The target is a DUF465 domain-containing protein from Gammaproteobacteria.

Target sequence: MSTAAAALNINPLFLRHDLMIELGRLDMVIEDARSRQQTPQNELVVQLETRRARINEALSRLPA

Starting antibody Fv, numbered sequentially along each chain: VH: EVQLVQSGAEVKKPGSSVKVSCKASGYTLKNYYTSWVRQAPGQGLEWMGVINPLIRVINYAQKFQGRVTITADESTSTAYMELSSLRSEDTAVYYCARARRLFSLDFAYWGQGTLVTVSS VL: NFMLTQPHSVSESPGKTVTISCTRSSGSIGSDSVQWYQQRPGSAPTTVIYEDNKRPSGVPDRFSGSIDSSSNSASLTISGLKTEDEADYYCQSADLIKIVVVFGGGTKLTVL

Predicted structure:
């Protein structure tokens, strides 16, 4: 354990924080994209919603 | 101390494929965007694509779409770039690079580069 | 996507100041952060400016970055030029929505 002690500083609280910030950013970007004059389903909005879902998935796997 | 160490130089024939490795240490590979960038002799920097395994993002520059495959193996902390159907103009130094922040698209840390020479 | 245009080369004498421009072809230069990289022959690039105007640790304060909305451009300014500053310099930005990275064509700085 200690002889392999290149401690990787993986802090779940920092990861949760960064994921929450990105989720908030994506929510705003998606809202802006949907509020355009025409709202056809397009590949960009689908990609953004998928990315949001994957971030939520990553958040759900972090310890409380 | 973040480090990116790439595999050694390769000499390839036209029509073949090359797979360059990039071993990451000092951080969790899957959490950051990792990009591949190449530079032909005497030329500028050319972005090839990016992966972020945490959020399952893989994206390629249009020029390389269909010929490049970028992967990551978290168990070995290693990213890979494979370029197929090689041509002489693919002769270049290939770099891997990691973003500064979890979701930024910049190049804070660079591998040492891998020279790939394509000649008949 | 957009392009980033840099002058092909610039030159200036030691002790003087040089500015390298990076002009964005479409969309606002301010929409996404701009980075600047220094590359010496035979070496990987290294960051001299990130997030428009920030310096990584170890980069001297004679390197500075700025954004000009009116010309839709970024600038790298190097004051007190030293011969060791002779290198290629690249600007870089991205589209964080589409996940696309764009480099400028590069500028060769000669210190005469």
């Amino acid at each position: 354990m200690s002889t392999a002690a290149a401690a990787l500083n993986i802090n779940p609280l920092f990861l949760r924080h960064d994921l929450m910030i990105e989720l908030g950013r994506l929510d705003m970007v998606i809202e802006d994209a949907r509020s355009r004059q025409q709202t056809p389903q397009n590949e960009l909005v689908v990609q953004l919603e998928t990315r949001r879902a994957r971030i939520n998935e990553a958040l759900s796997r972090l310890p409380a | 101390e973040v480090q990116l160490v790439q595999s050694g130089a390769e000499v390839k024939k036209p029509g073949s494929s090359v797979k360059v490795s990039c071993k990451a240490s000092g951080y969790t590979l899957k959490n950051y965007y990792t990009s591949w960038v190449r530079q032909a002799p005497g030329q500028g920097l050319e972005w090839m694509g990016v992966i972020n395994p945490l959020i399952r993002v893989i994206n390629y520059a249009q020029k390389f779409q269909g010929r490049v495959t970028i992967t990551a193996d978290e168990s070995t902390s290693t990213a890979y770039m494979e370029l197929s159907s090689l041509r002489s103009e693919d002769t270049a130094v290939y770099y891997c690079a990691r973003a500064r922040r979890l979701f930024s698209l910049d190049f804070a840390y660079w591998g040492q580069g891998t020279l790939v020479t394509v000649s008949s | 996507n957009f392009m980033l245009t840099q002058p092909h080369s610039v030159s200036e004498s030691p002790g003087k100041t040089v500015t390298i421009s990076c002009t964005r072809s479409s969309g606002s230069i301010g929409s996404d952060s701009v980075q600047w990289y220094q590359q010496r022959p035979g070496s990987a690039p290294t960051t001299v400016i990130y997030e428009d105007n920030k310096r990584p640790s170890g980069v001297p304060d004679r390197f500075s970055g700025s954004i000009d909305s009116s010309s839709n451009s970024a600038s790298l300014t190097i004051s007190g030029l030293k011969t060791e500053d002779e290198a290629d310099y690249y600007c870089q930005s991205a589209d964080l929505i589409k996940i696309v990275v764009v480099f400028g064509g590069g500028t060769k700085l000669t210190v005469l």

All structures and outcomes here come from computational prediction, not from laboratory measurement.

## Round 1

Q: What do heavy-chain Ile55→Asn and Arg56→Leu do in CDR-H2?

A: They cause a large predicted loss, so the starting design remains the baseline. There, heavy-chain Ile55 rests against the target's own Ile55, while heavy-chain Arg56 forms a salt bridge with target Glu57 and a backbone hydrogen bond with target Arg54. The variant has no reliable modelled pose. Making a hydrophobic contact polar and removing a charge pair could both be costly.

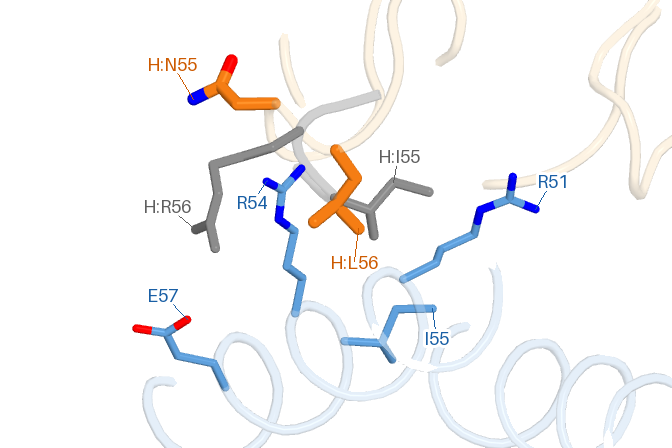
Heavy-chain Ile55→Asn and Arg56→Leu beside target Arg51, Arg54, Ile55 and Glu57, with old side chains gray, new ones orange and target residues blue. The close-ups each come from a single predicted structure, whose polar contacts are dashed; the discussion ignores those that don't recur across predictions.

## Round 2

Q: How does the design fare with heavy-chain Pro53→Arg and Arg56→Glu?

A: Predicted binding is essentially unchanged, and the baseline stays. Heavy-chain position 53 makes no lasting target contact with either residue. Heavy-chain Glu56 gives up the salt bridge but still lies against target Arg54 and keeps the backbone hydrogen bond. It also removes a positive charge near target Arg54 and Arg61, which may offset the lost bridge.

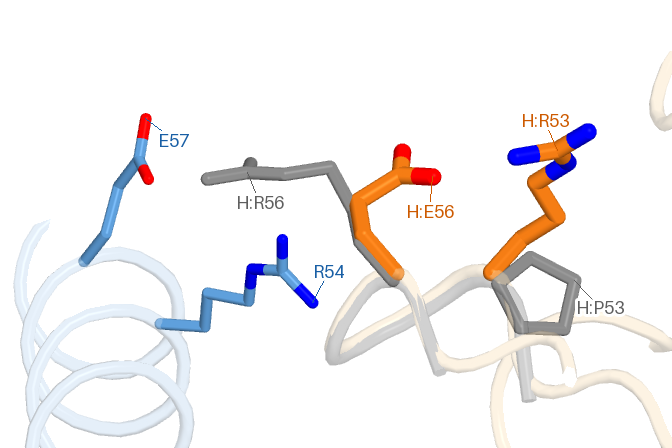
Heavy-chain Pro53→Arg and Arg56→Glu, with target Arg54 and Glu57.

## Round 3

Q: What happens when heavy-chain Leu54→Ile joins light-chain Ile99→Asn?

A: Computed binding goes down sharply, and neither substitution is kept. In the baseline, heavy-chain Leu54 meets target Ala58, and light-chain Ile99 in CDR-L3 leans on target Arg51. The variant cannot be placed with confidence. Isoleucine branches closer to the backbone than leucine and may fit poorly, while asparagine offers less nonpolar surface to the arginine.

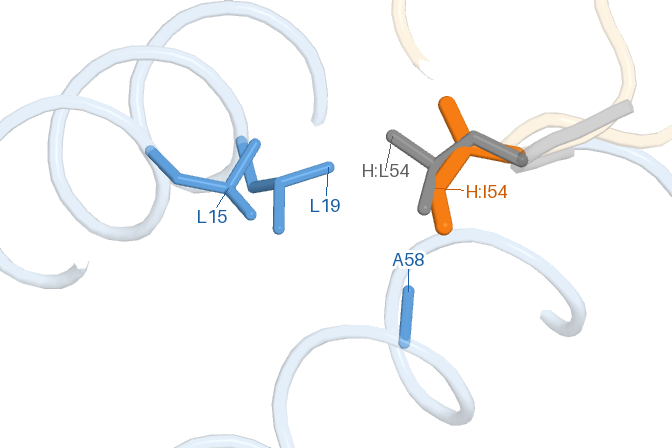
Heavy-chain Leu54→Ile, overlaid on the baseline pose, with target Leu15, Leu19 and Ala58.

## Round 4

Q: What follows from heavy-chain Gly26→Leu and Ile55→Tyr?

A: The result is a predicted loss, leaving the baseline in place. Heavy-chain Gly26 in CDR-H1 has no stable target contact, whereas heavy-chain Ile55 sits against a target helix. A bulky tyrosine may crowd that spot, though without a dependable pose or separate substitutions the cause is uncertain.

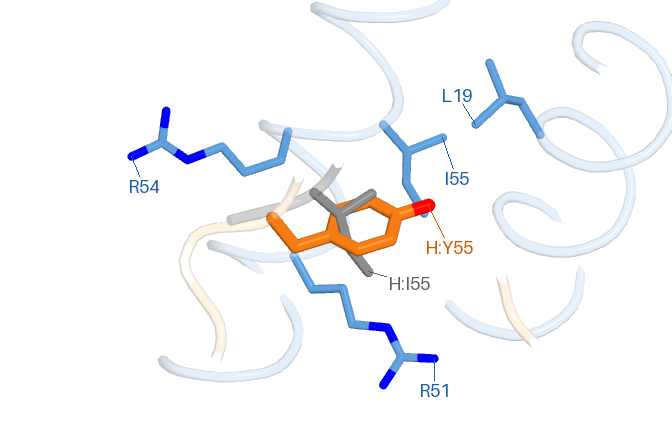
Heavy-chain Ile55→Tyr among target Leu19, Arg51, Arg54 and Ile55.

## Round 5

Q: How does heavy-chain Arg56→Phe combine with light-chain Leu96→Val?

A: Predicted binding is reduced, and the pair is dropped. Phenylalanine cannot replace the salt bridge to target Glu57, but round 2 suggests that bridge is dispensable. Light-chain Leu96 makes a backbone hydrogen bond to target Arg51, which a branched valine might disturb by reshaping the loop. The aromatic ring might also fit badly; no trustworthy pose distinguishes these possibilities.

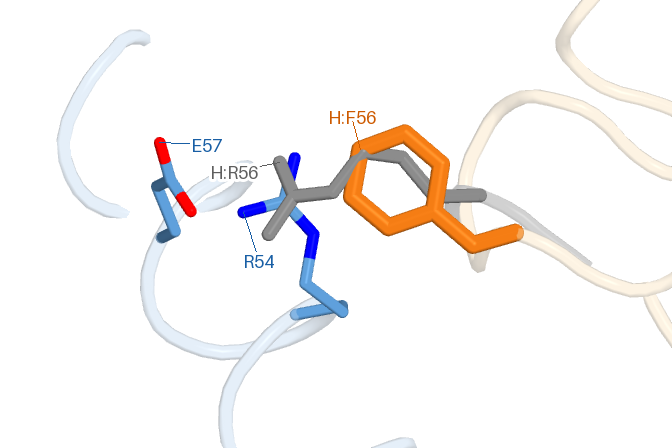
Heavy-chain Arg56→Phe near target Arg54 and Glu57.

## Round 6

Q: What is the effect of heavy-chain Thr28→Phe and Phe103→His?

A: Computed binding holds about level, so neither is carried forward. Heavy-chain Phe28 reaches target Leu8 and Ile10, where threonine had no steady contact. In CDR-H3, Phe103 lies against target Leu19 and Glu22, while its histidine replacement meets target Asp18 and Ile21.

Nearby, heavy-chain Leu54 picks up target Leu15 and Leu19, heavy-chain Arg101 reaches target Asp18, and heavy-chain Leu102 leaves target Leu15. These shifts may roughly cancel.

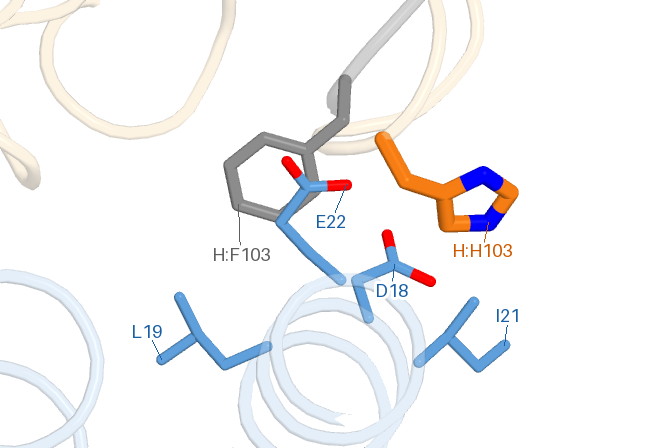
Heavy-chain Phe103→His with target Asp18, Leu19, Ile21 and Glu22.

## Round 7

Q: What about heavy-chain Ile55→Gln together with Arg56→Tyr?

A: A large predicted loss follows, and the baseline stands. As in round 1, a polar amide replaces the side chain touching target Ile55, and the arginine beside target Arg54 and Glu57 goes too. No clear binding arrangement emerges. The pattern fits a preference for an aliphatic residue at heavy-chain position 55, without isolating it.

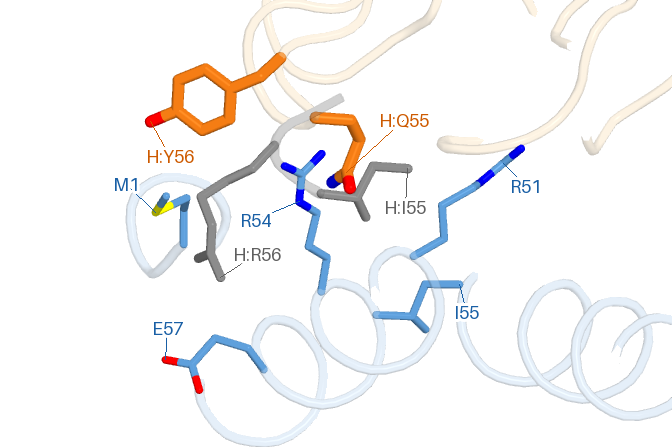
Heavy-chain Ile55→Gln and Arg56→Tyr, with target Met1, Arg51, Arg54, Ile55 and Glu57.

## Round 8

Q: Where do heavy-chain Arg56→Glu and Leu102→Lys take the design?

A: Predicted binding is greatly reduced, and both are set aside. Heavy-chain Leu102 in CDR-H3 contacts target Leu15 and Asp18 in the baseline; the variant's contacts are unresolved. Since the glutamate is tolerated in round 2, lysine is the likelier cause. Its long, charged side chain may sit poorly beside target Leu15, despite the nearby aspartate.

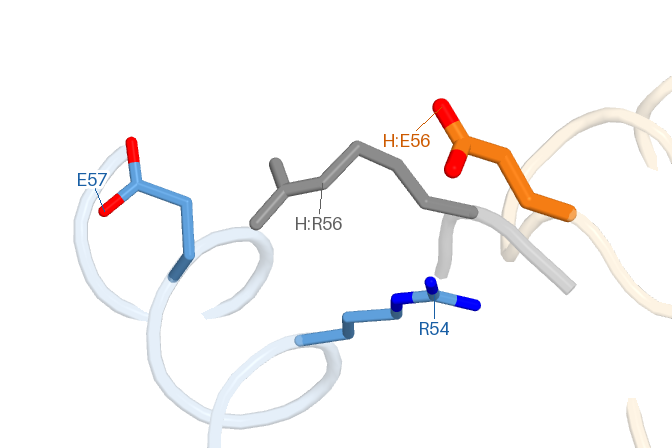
Heavy-chain Arg56→Glu beside target Arg54 and Glu57.

## Round 9

Q: What comes of pairing heavy-chain Leu54→Ile with Arg56→Glu?

A: Computed binding goes down, so the baseline is retained. The original residues contact target Ala58, Arg54 and Glu57 along one helix, and their replacements cannot be reliably positioned. Read alongside rounds 2 and 3, this suggests that leucine's shape matters at heavy-chain position 54, since isoleucine is similarly hydrophobic.

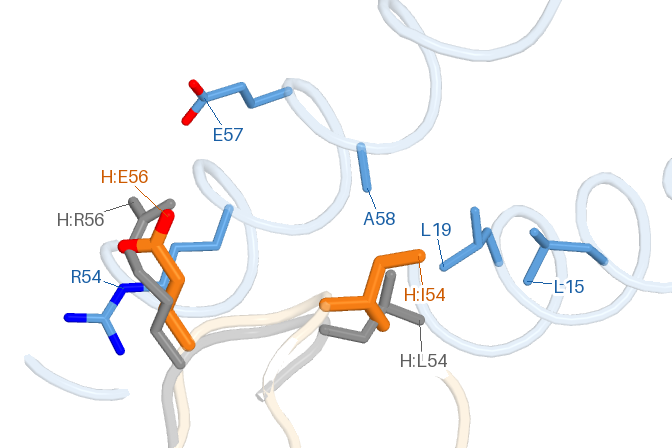
Heavy-chain Leu54→Ile and Arg56→Glu, with target Leu15, Leu19, Arg54, Glu57 and Ala58.

## Round 10

Q: How do heavy-chain Pro53→Leu and Ala99→Ser perform?

A: They leave predicted binding about the same and are not adopted. These positions, in CDR-H2 and CDR-H3 respectively, have no persistent contact with the target before or after. That probably explains why a larger nonpolar side chain and an added hydroxyl make so little difference.

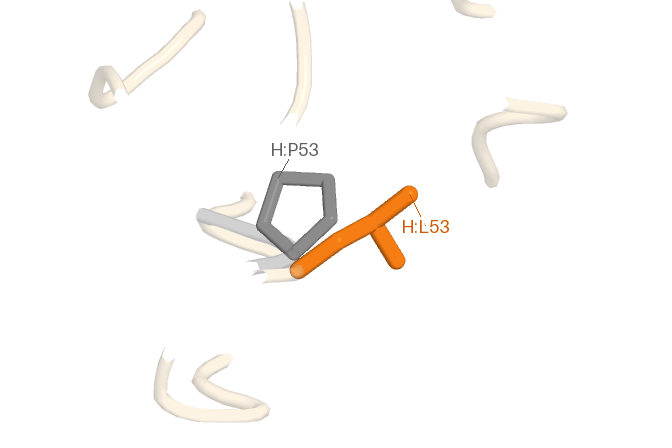
Heavy-chain Pro53→Leu, with no target residue near enough to draw.

## Round 11

Q: What results from heavy-chain Phe103→Trp with light-chain Ile97→Val?

A: The predicted loss is large, and the baseline carries on. Light-chain Ile97 nestles against target Val29, Leu44 and Leu48 and makes a backbone hydrogen bond to target Arg51. Valine could cover that hydrophobic patch less fully, or tryptophan could be too large beside target Leu19 and Glu22. The variant's pose is too uncertain to decide.

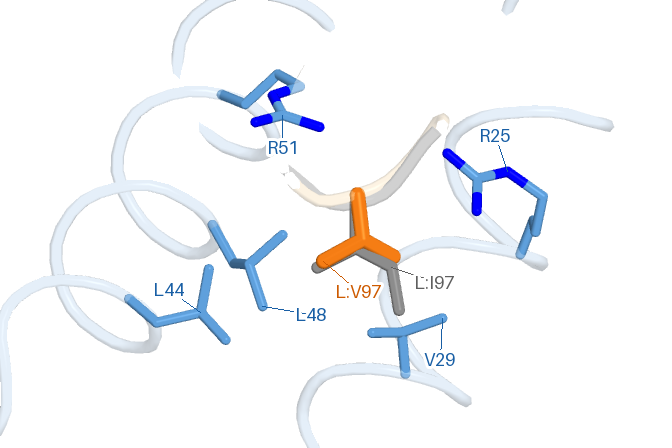
Light-chain Ile97→Val, overlaid on the baseline pose, with target Arg25, Val29, Leu44, Leu48 and Arg51.

## Round 12

Q: What happens with heavy-chain Thr28→Asn and light-chain Leu96→Ser?

A: Computed binding goes up, and this variant becomes the baseline. Unlike the threonine, heavy-chain Asn28 engages the target, with a hydrogen bond to Asn9 and a backbone-to-backbone hydrogen bond with Leu8. Light-chain Ser96 keeps the backbone bond to target Arg51 and adds backbone and side-chain hydrogen bonds to target Arg25. Small polar side chains seem to suit these polar partners, although the gain cannot be assigned to either substitution alone.

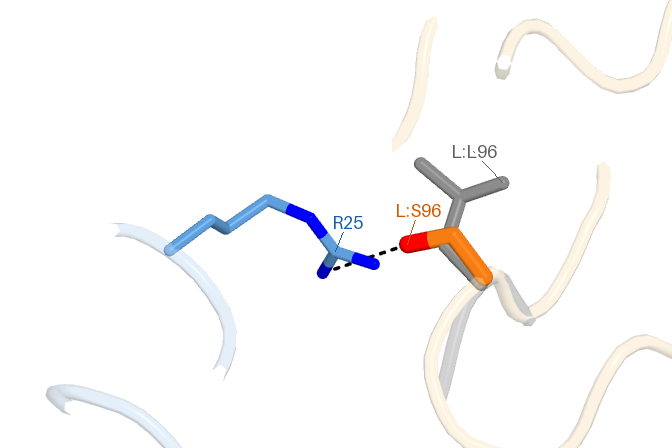
Light-chain Leu96→Ser next to target Arg25.

## Round 13

Q: How does the new baseline respond to heavy-chain Tyr32→Phe and light-chain Ile97→Val?

A: Predicted binding is effectively unchanged, and neither is kept. Heavy-chain Tyr32 touches target Ile10, a contact that phenylalanine does not sustain. Light-chain Val97 preserves the contacts with target Val29, Leu44 and Leu48 and the backbone bond to target Arg51. This tolerance makes tryptophan the stronger suspect in round 11, though the baselines differ.

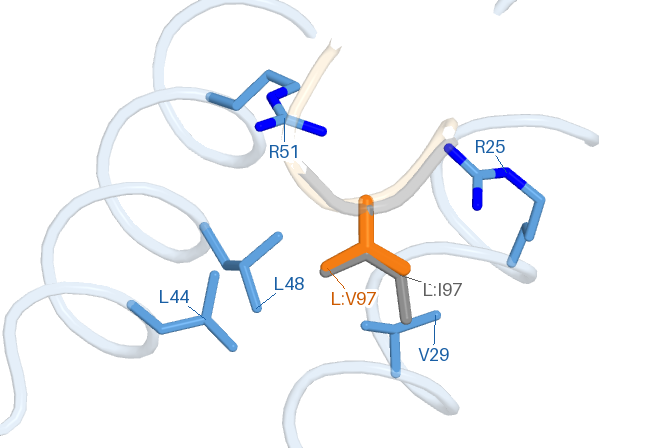
Light-chain Ile97→Val among target Arg25, Val29, Leu44, Leu48 and Arg51.

## Round 14

Q: What do heavy-chain Gly26→Ala and Asn31→Ser do in CDR-H1?

A: There is no clear predicted gain or loss, so the round 12 baseline stays. Heavy-chain Gly26 grazes target Leu8, and alanine only brushes target Ala7 and Leu8. Heavy-chain Asn31 rests on target Ile10, which the shorter serine scarcely reaches. These peripheral contacts appear to contribute little.

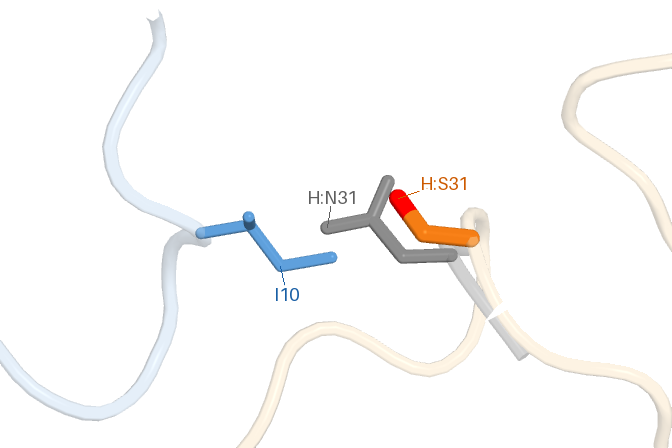
Heavy-chain Asn31→Ser near target Ile10.

## Round 15

Q: What is the outcome of heavy-chain Ile55→Tyr plus light-chain Ile97→Leu?

A: Computed binding falls steeply, and the pair is discarded. Both substitutions alter hydrophobic contacts, the first with target Ile55 and the second with target Val29, Leu44 and Leu48, and no convincing pose remains. Tyrosine also accompanies the loss in round 4. Leucine may add to the cost because it lacks the branching near the backbone that isoleucine and valine share.

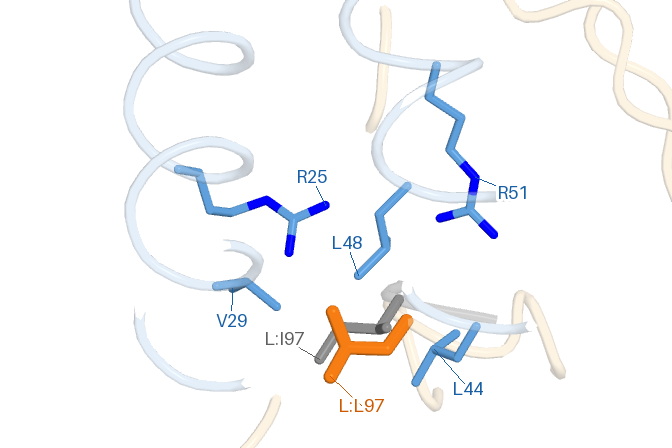
Light-chain Ile97→Leu with target Arg25, Val29, Leu44, Leu48 and Arg51.

## Round 16

Q: How do heavy-chain Asn52→Leu and Leu102→Ala fare?

A: Predicted binding is improved, and both enter the baseline. Heavy-chain position 52 has no steady target contact either way. Heavy-chain Ala102 stays against target Asp18 but gives up leucine's contact with target Leu15. Meanwhile, heavy-chain Arg101 gains a salt bridge to target Asp18, and heavy-chain Ile55 extends its contacts to target Arg51 and Arg54.

In exchange, heavy-chain Asn28 loses its hydrogen bonds to the target, and heavy-chain Asn31 leaves target Ile10. The smaller alanine may let the loops settle against the helices, but an indirect effect of heavy-chain Leu52 is also possible.

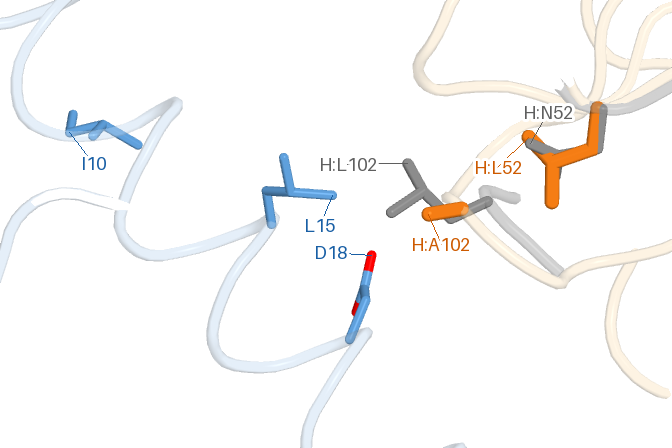
Heavy-chain Asn52→Leu and Leu102→Ala, with target Ile10, Leu15 and Asp18.

## What the predictions favor

The best design carries heavy-chain Thr28→Asn, Asn52→Leu and Leu102→Ala, plus light-chain Leu96→Ser. It shows a large predicted gain over the start, with an interface modelled at moderate confidence.

Final sequence: VH: EVQLVQSGAEVKKPGSSVKVSCKASGYNLKNYYTSWVRQAPGQGLEWMGVILPLIRVINYAQKFQGRVTITADESTSTAYMELSSLRSEDTAVYYCARARRAFSLDFAYWGQGTLVTVSS VL: NFMLTQPHSVSESPGKTVTISCTRSSGSIGSDSVQWYQQRPGSAPTTVIYEDNKRPSGVPDRFSGSIDSSSNSASLTISGLKTEDEADYYCQSADSIKIVVVFGGGTKLTVL

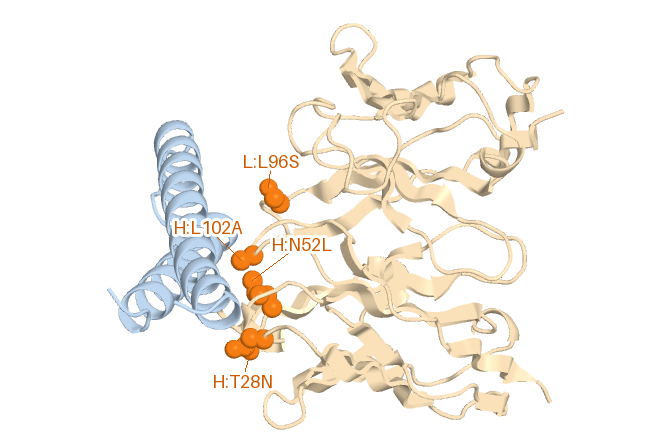
The whole final complex, with the target pale blue, the binder pale orange and side chains that differ from the start as orange spheres.

The predictions favor closely fitted hydrophobic side chains on the target's helices: heavy-chain Leu54 at target Ala58, heavy-chain Ile55 at target Ile55, and heavy-chain Phe103 around target Leu19. On the light chain, isoleucine or possibly valine at position 97 covers target Val29, Leu44 and Leu48, while Ile99 lies along target Arg51.

Around these, they favor a small hydrogen-bonding residue at light-chain position 96 for target Arg25, and heavy-chain Arg101 paired with target Asp18 beside a small heavy-chain residue 102. Heavy-chain position 56 holds target Arg54 as either arginine or glutamate, and the CDR-H1 contacts seem more expendable.

Predicted losses argue against isoleucine at heavy-chain position 54, amides or tyrosine at 55, leucine or aromatics at 56, lysine at 102 and tryptophan at 103. The same goes for light-chain Val96, Leu97 and Asn99. Because every substitution comes paired with another, each preference remains an inference.